User: The target is a putative restriction endonuclease domain-containing protein from Nonomuraea.

Target sequence: MHQRVIYRLQRLLDDALPPEMEPVQTVNMLVSKKDYYIPDLVILPKDLPDSDGLMFSPKDMLLAVEVGSPSTKLRDEDVKVKAYAKAGIPFYWRVEPDEGPTLYVYELNGDTYGPPTAYKAGTQTTLSKPFPLALDPAQLLE

Starting nanobody, numbered sequentially along the chain: QVQLVESGGGLVQVGGSLRLSCVVSGSPFWFYTVGWYRQAPGKRREMVADIDWQEKANYAGSVKGRFTISRDNAKKTSYLQMNNVKPEDTGVYYCRLDTRYDYWGQGTQVTVSS

A model of the two together, with the target as the first chain:
């Protein structure tokens, strides 16, 4: 379920992204010397040099995506949302497969994300930010 | 590869105006913070102004009210409008793109004379 949602989302993003950007799965995001996170999917510029090929900076991330799983707790989601906002990532998406699925879109406002916009499965929606994208969240479970 | 090219430097009289430009290539410019820094002879490079992807600008106290930073994302260009220049504004002005690797231009000289 979780890995299939990430794969399907990456395909949708790859088709819609500006040519200088690419989706990358399961990256190590270094937020400090000792603290890192592993977003399920991120959007990066294509031409960034790899440092050691394993660690990436949130300064280069346009979007971070987290896909919910049975082992994910709501408390852990709140921690990640705050961490990504403090790291300055302009956009954060949360996908909840057990909610139809539902896509929650967060946009950075200062040091915090504002309230998310929820997009439920069964209706095609068009996002304008961070780039134009048409999707129905139901496609993520198909 | 990311490249930054500054232009618009030169000689300017005290109280005059000058506009610096920084053209960025090899990057999706629009979501990065871009900034201007300067270095006078014998001094450390200091921040002058920066502007983030939301166009929120920050200025060093010494230039507030005299300098204006802006960006044109379609042209991948940042501008520094320098008004009412003073002798202490003399130095090499560098453009910076705030990514993981901190890209810098080669700099453009500004000389303020009486």
């Amino acid at each position: 379920m979780h890995q299939r949602v990430i794969y399907r989302l990456q395909r949708l993003l790859d088709d819609a992204l500006p040519p200088e950007m690419e989706p990358v799965q399961t990256v190590n995001m270094l937020v400090s010397k000792k603290d890192y996170y592993i977003p399920d999917l991120v959007i990066l510029p294509k031409d960034l040099p790899d440092s050691d090929g394993l660690m990436f900076s949130p300064k280069d991330m346009l979007l971070a995506v987290e896909v919910g799983s049975p082992s994910t707790k709501l408390r852990d989601e709140d921690v990640k949302v705050k961490a990504y906002a403090k790291a300055g990532i302009p956009f954060y998406w949360r996908v909840e497969p057990d909610e139809g699925p539902t896509l929650y879109v967060y946009e950075l406002n200062g040091d915090t994300y504002g309230p998310p916009t929820a997009y439920k499965a069964g209706t095609q929606t068009t996002l304008s930010k961070p780039f134009p994208l048409a999707l129905d969240p139901a496609q993520l479970l198909e | 590869q990311v490249q930054l090219v500054e232009s618009g430097g030169g000689l300017v009289q005290v109280g005059g105006s000058l506009r610096l430009s920084c053209v960025v290539s090899g990057s999706p410019f629009w979501f990065y913070t871009v900034g201007w820094y300067r270095q006078a002879p014998g001094k450390r490079r200091e921040m002058v102004a920066d502007i983030d992807w939301q166009e929120k600008a920050n200025y060093a106290g010494s230039v507030k009210g005299r300098f204006t930073i802006s960006r044109d994302n379609a042209k991948k260009t940042s501008y520094l409008q320098m008004n009412n220049v003073k002798p202490e504004d003399t130095g090499v002005y560098y453009c910076r793109l705030d990514t993981r690797y901190d890209y810098w231009g080669q700099g453009t000289q500004v000389t303020v004379s009486s």

Reply: All structures and changes in binding described here are predictions, not measurements.

User: The first round is P28K+Y101Q. The binder's Pro28, in CDR1, rests against target Glu20, Met21 and Pro45. Its Tyr101, in CDR3, touches target Pro49 and hydrogen-bonds to the backbone of Pro49 and Ser51. What happens to complex formation?

Reply: It is predicted to be disfavoured, so the starting design remains the current lead. No reliable bound structure emerges. Replacing two rings with flexible polar chains may cost packing, but neither mutation can be singled out.

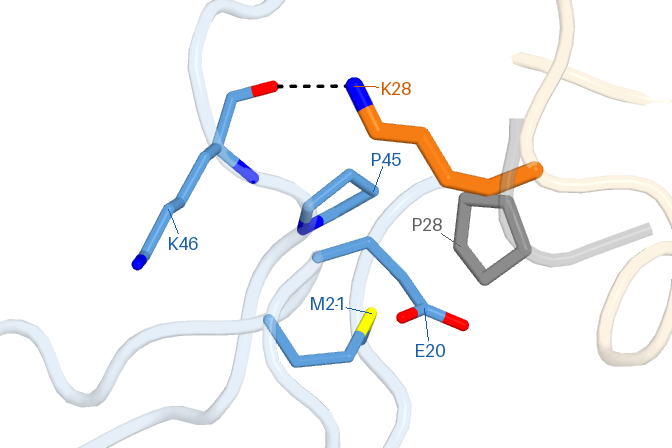
P28K near target Glu20, Met21 and Pro45, with the old side chain gray, the new one orange and target residues blue. In every panel, a dashed line is a polar contact in that particular model; the text goes by what most predictions agree on, which may be fewer bonds.

User: In K56A+D98R, the binder's Lys56, in CDR2, has no stable target contact, while its Asp98, in CDR3, forms a salt bridge with target Lys59. Is the change favourable?

Reply: No, it is predicted to be unfavourable and is dropped. The binding geometry is uncertain. Arg98 could plausibly repel target Lys59, which already lies near the binder's Arg96, though K56A may also contribute.

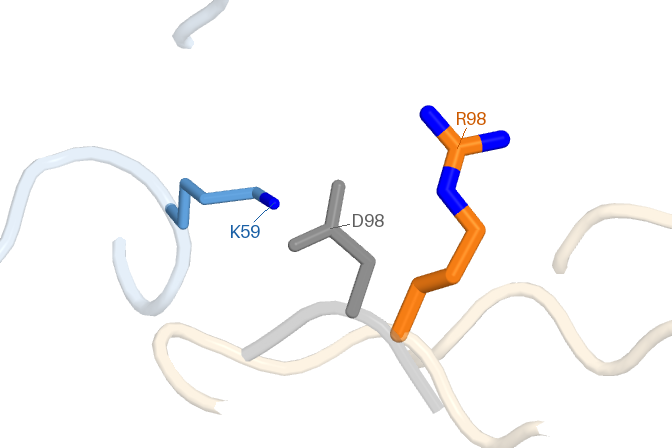
D98R beside target Lys59.

User: The binder's Arg100, in CDR3, touches target Ser57 and hydrogen-bonds to the backbone of target Met55, while its Tyr101 engages target Pro49 and Ser51. Is R100P+Y101F an improvement?

Reply: No, it is a predicted step backward, with no dependable placement on the target. Proline may constrain the loop and phenylalanine lacks tyrosine's hydroxyl, so either could disturb the hydrogen bonding.

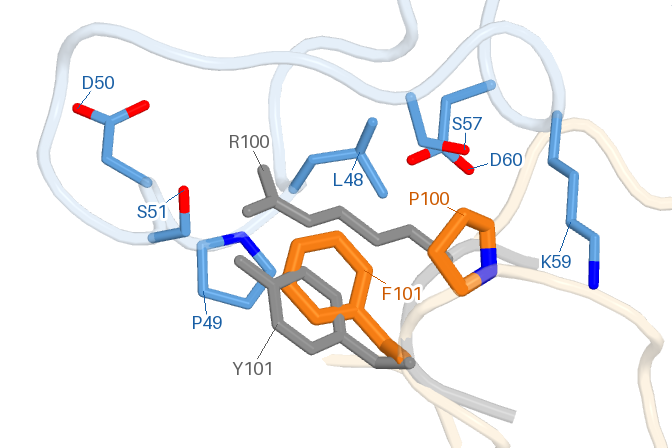
R100P+Y101F laid onto the earlier design's pose, near target Pro49, Ser51 and Ser57.

User: The binder's Trp30, in CDR1, lies against target Leu62. True or false: W30F would outperform the current lead.

Reply: True, it is predicted to bind better and becomes the current lead. Phe30 keeps the Leu62 contact, and the binder's framework Lys76 gains a salt bridge with target Glu20. The smaller ring may let the nanobody settle more comfortably against this hydrophobic patch.

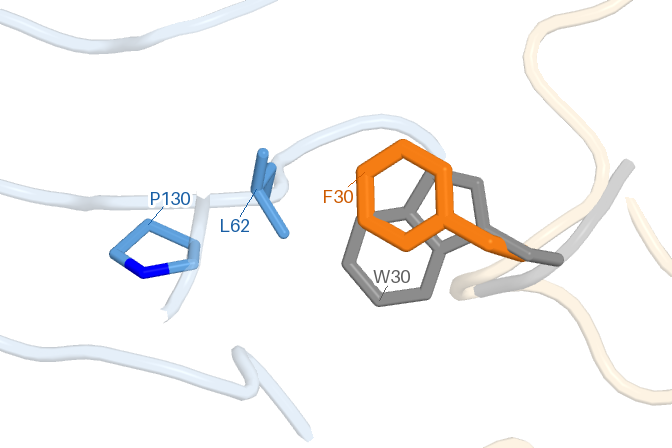
W30F beside target Leu62 and Pro130.

User: F29L+V34I changes the binder's Phe29 and Val34, CDR1 residues with no persistent target contact. Is it worse at binding?

Reply: No, it is predicted to be better, and both mutations are kept. Neither new residue holds a target contact, but the binder's Phe30 now also reaches target Met21. This suggests an indirect effect on loop shape, from either mutation or both.

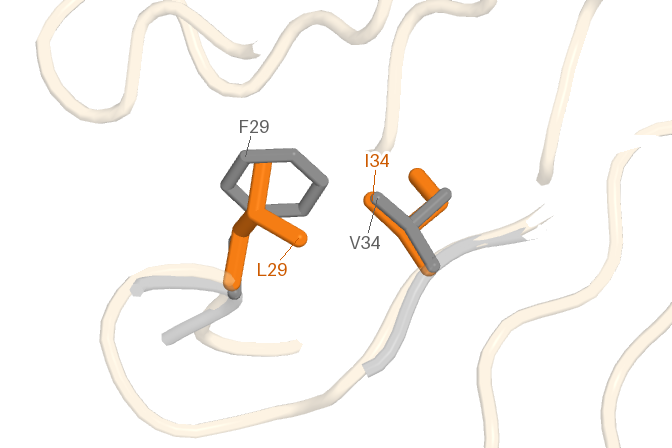
F29L+V34I, with no target residue close enough to be drawn.

User: The binder's Gln54, in CDR2, hydrogen-bonds to the backbone of target Leu108. Does Q54L lose affinity?

Reply: Yes, predicted affinity falls sharply, so Gln54 stays. The variant has no trustworthy bound structure. A leucine side chain cannot form hydrogen bonds, so it probably leaves that piece of target backbone without a polar partner.

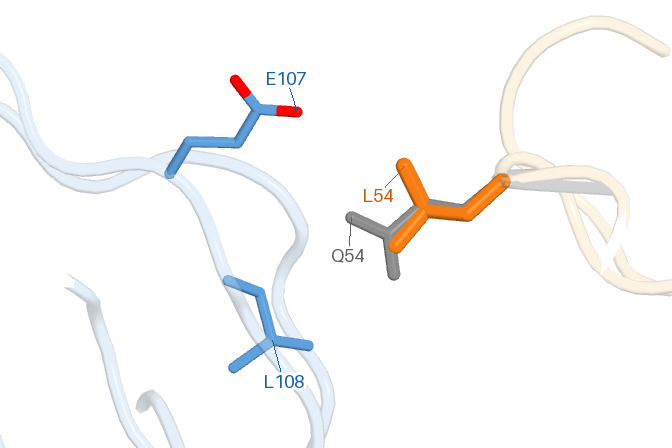
Q54L laid onto the earlier design's pose, beside target Glu107 and Leu108.

User: In the current lead, Arg100 simply rests on target Ser57. How does R100Y affect complex formation?

Reply: Complex formation is predicted to be favoured, and R100Y is carried forward. Tyr100 still meets Ser57, and the binder's Tyr101 gains contact with target Leu48. The ring may organise the loop, and removing a positive charge near target Lys59 may also help.

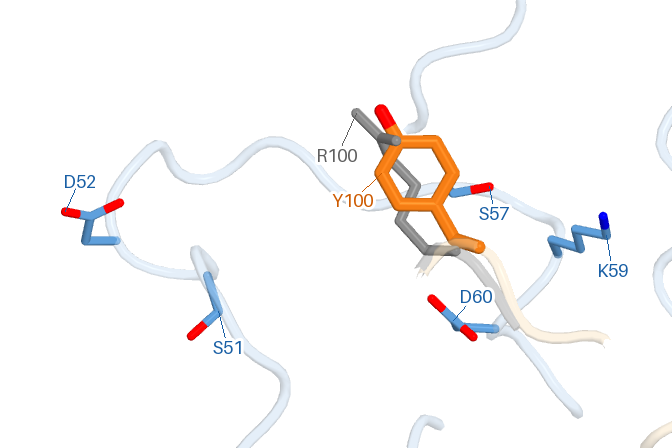
R100Y near target Ser57, Lys59 and Asp60.

User: The binder's Phe30 sits against target Met21 and Leu62. Is F30Y a favourable change?

Reply: No, the prediction is unfavourable, and Phe30 stays. Tyr30 retains Leu62 but loses Met21. The added hydroxyl probably suits these nonpolar target side chains poorly, which would fit phenylalanine also beating the bulkier, partly polar tryptophan.

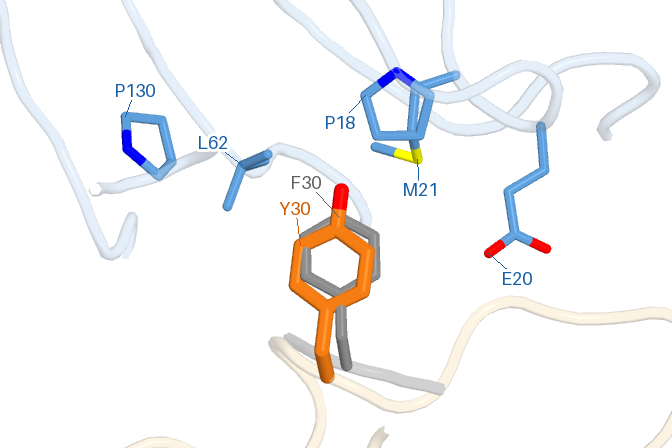
F30Y near target Met21, Leu62 and Pro130.

User: The binder's Lys56 still has no steady partner on the target. Is K56R an improvement?

Reply: No, predicted binding is on par, and the current lead keeps lysine. Arg56 only grazes target Gly110, so this exchange of positive side chains is probably too peripheral to matter.

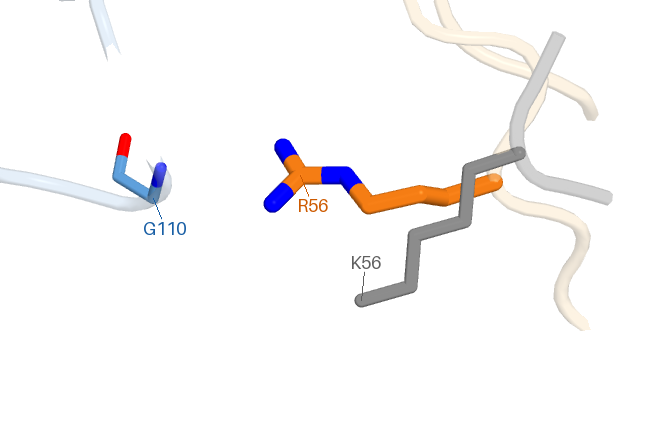
K56R beside target Gly110.

User: The binder's Phe30 contacts target Met21 and Leu62, and its Asp98 pairs with target Lys59. True or false: F30Y+D98W would outperform the current lead.

Reply: False, it is predicted to underperform by a wide margin, and its contacts cannot be assigned with confidence. F30Y alone costs less, which suggests that D98W adds harm, perhaps by putting a bulky neutral ring where an acid offsets nearby positive charges.

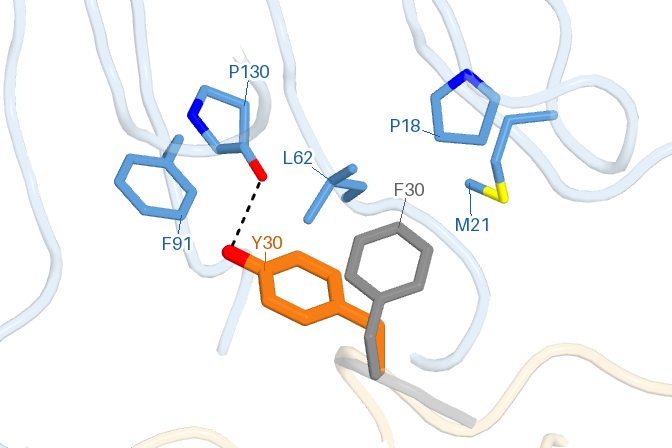
F30Y near target Met21, Leu62 and Phe91.

User: The binder's Trp53, in CDR2, lies against target Pro90, Phe91 and Glu107, and its Asp98 bridges to target Lys59. Is W53L+D98N worse at binding?

Reply: Yes, it is predicted to be far worse. Leu53 keeps Pro90 and Phe91 but loses Glu107, and Asn98 makes a hydrogen bond to Lys59 in place of the salt bridge. The binder's Tyr101 also loses its contact with target Leu48 and its hydrogen bond to target Pro49. Reduced packing and the missing charge could both contribute.

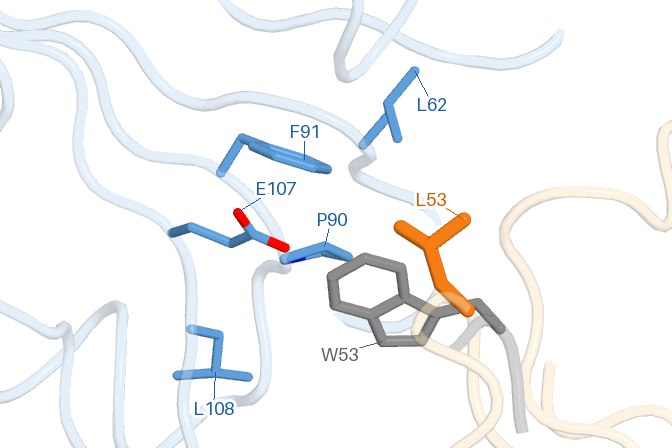
W53L near target Pro90, Phe91 and Glu107.

User: The binder's Phe31, in CDR1, nestles among target Met21, Pro45, Asp60, Met61 and Leu62, while its Asp98 pairs with target Lys59. Does F31L+D98W lose affinity?

Reply: Yes, a large loss is predicted, with no convincing bound arrangement. Leucine may underfill the space that Phe31 occupies, but D98W is already suspect, so the blame cannot be divided.

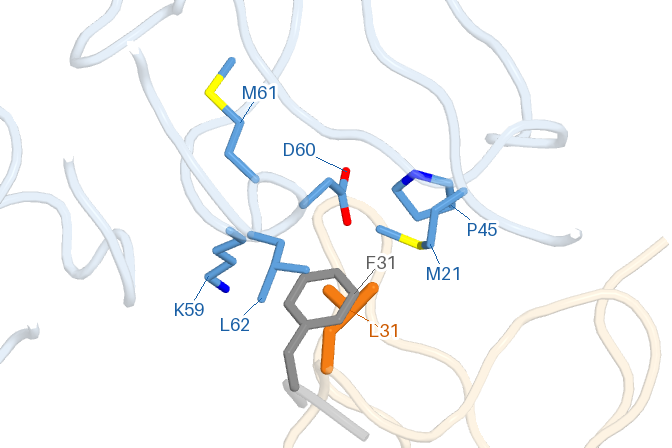
F31L among target Met21, Pro45, Asp60, Met61 and Leu62.

User: The binder's Ser27, in CDR1, brushes target Glu20. Its Tyr101 lies on target Leu48 and Pro49 and hydrogen-bonds to the Pro49 backbone. What does S27G+Y101F do to complex formation?

Reply: It is predicted to be strongly disfavoured. Gly27 still only brushes Glu20, while Phe101 touches target Pro49 and Asp50, without the Leu48 contact or the hydrogen bond. The hydroxyl may help position the ring, although glycine could also loosen CDR1.

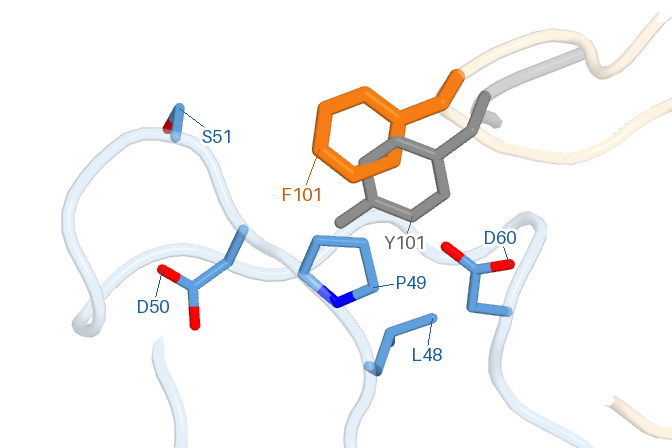
Y101F near target Leu48, Pro49 and Asp50.

User: F31I+Y101E changes the binder's Phe31, set among target Met21, Pro45 and Asp60 to Leu62, and its Tyr101, on target Leu48 and Pro49. Is that favourable?

Reply: No, it is predicted to be highly unfavourable. Ile31 loses target Asp60 and Met61, and Glu101 scarcely reaches Pro49. Both replacements seem to cover less of the target than the aromatic rings do, though their effects are not separated.

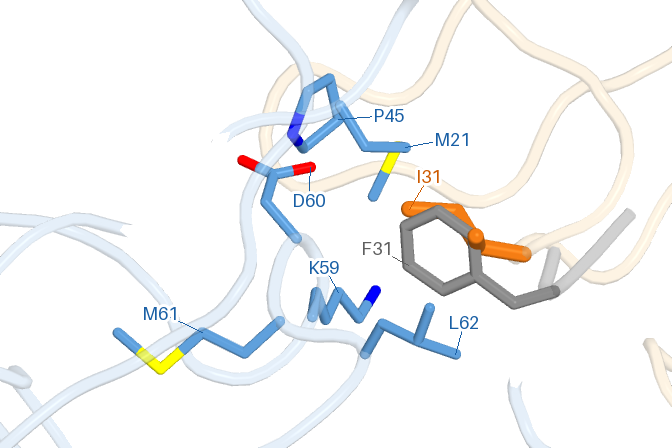
F31I among target Met21, Pro45, Asp60, Met61 and Leu62.

User: The binder's Asp98 still forms its salt bridge with target Lys59. Is D98E an improvement?

Reply: No, it is predicted to bind about equally, so Asp98 stays. Glu98 has no lasting target contact, but the binder's Arg96 also no longer sits close to Lys59. Lost attraction and relieved repulsion may cancel, so the salt bridge itself appears dispensable in this variant.

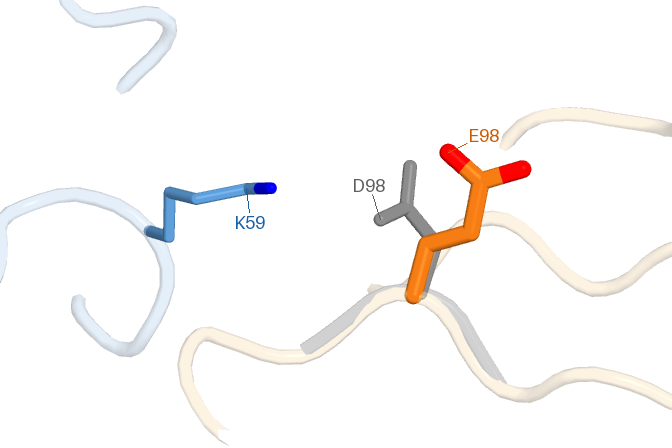
D98E beside target Lys59.

User: The binder's Asp52, in CDR2, has no stable target contact, and its Thr99, in CDR3, skims target Lys59 and Asp60. True or false: D52N+T99S would outperform the current lead.

Reply: True, predicted binding improves, and both mutations join the current lead. Ser99 hydrogen-bonds to Asp60, while Asn52 still lacks a steady target partner. Losing threonine's methyl group may let the hydroxyl aim better, but an indirect benefit from D52N is also possible.

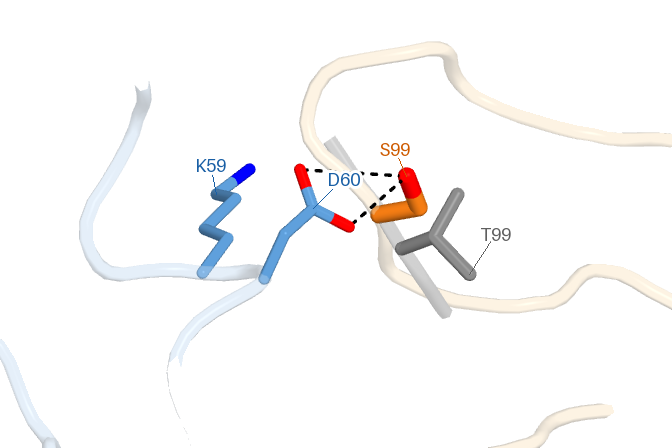
T99S beside target Lys59 and Asp60.

User: The binder's Trp53 contacts target Pro90, Phe91 and Glu107, and its Tyr101 now rests on target Leu48, Pro49 and Asp60. Is W53M+Y101N worse at binding?

Reply: Yes, it is predicted to be worse and is dropped. Met53 touches target Leu62, Pro90, Phe91 and Pro130, but Asn101 hardly meets Pro49. The hydrogen bonds from binder Gln54 to target Leu108 and from binder Ser99 to target Asp60 also disappear. These losses may outweigh whatever methionine's packing offers.

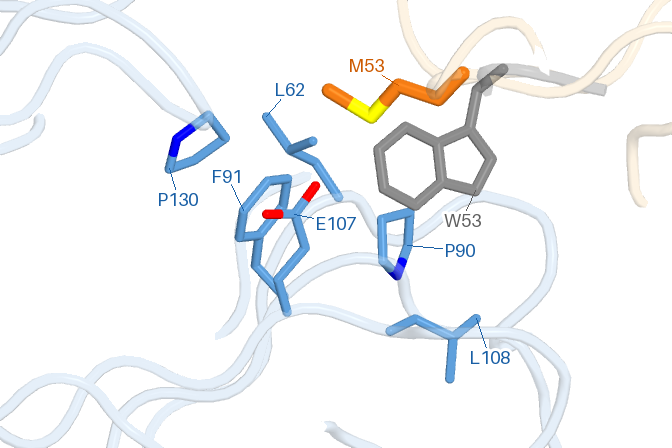
W53M near target Leu62, Pro90, Phe91 and Pro130.

User: The binder's Tyr32, in CDR1, lies against target Pro45 and Asp60 and hydrogen-bonds to the latter. Its Tyr101 covers target Leu48, Pro49 and Asp60. Does Y32I+Y101F lose affinity?

Reply: Yes, predicted affinity drops steeply, and no reliable complex emerges. Isoleucine cannot reproduce the side-chain hydrogen bond of a tyrosine, which may matter at Asp60. However, Y101F also appears in other losing pairs and could share the responsibility.

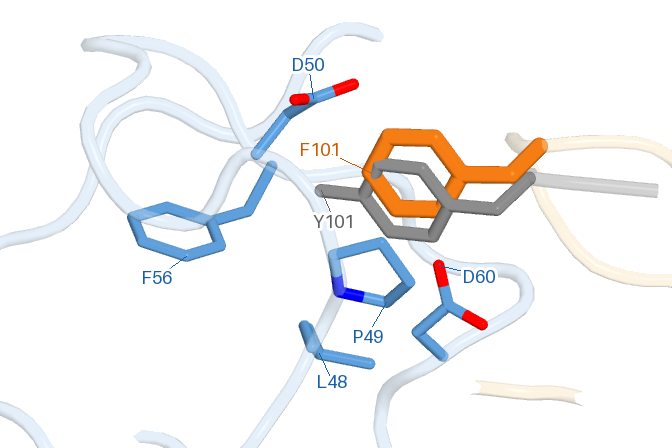
Y101F near target Leu48, Pro49 and Asp60.

User: Which design is best overall?

Reply: The design carrying F29L+W30F+V34I+D52N+T99S+R100Y is predicted to bind far better than the start, and its interface is modelled with confidence.

Final sequence: QVQLVESGGGLVQVGGSLRLSCVVSGSPLFFYTIGWYRQAPGKRREMVADINWQEKANYAGSVKGRFTISRDNAKKTSYLQMNNVKPEDTGVYYCRLDSYYDYWGQGTQVTVSS

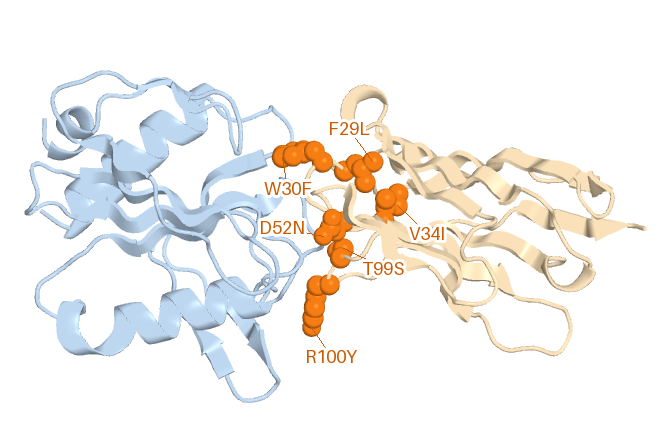
The whole final complex, with the target pale blue, the binder pale orange and the side chains that differ from the start as orange spheres.

User: What does this target want from a binder?

Reply: The predictions favour rings on its hydrophobic patches, with polar partners around them. In CDR1, Pro28, Phe30, Phe31 and Tyr32 together cover target Met21, Pro45 and Leu62, and position 30 prefers phenylalanine to tryptophan or tyrosine. In CDR2, Trp53 covers target Pro90 and Phe91. In CDR3, Tyr100 does better than arginine beside target Ser57, and Tyr101 lies on target Leu48 and Pro49.

Among the polar contacts, the binder's Gln54 hydrogen-bonds to the backbone of target Leu108, and its Tyr32 and Ser99 to target Asp60. Its Lys76 pairs with target Glu20 and its Asp98 with target Lys59, although glutamate does about as well at 98 without that bridge.

The clearest things to avoid, according to the predictions, are leucine at binder position 54 and tyrosine at 30. Designs also fare worse when they give up the acid at 98 or replace Pro28, Phe31, Tyr32, Trp53 or Tyr101, but that evidence comes from paired mutations, so the need for each residue is less certain.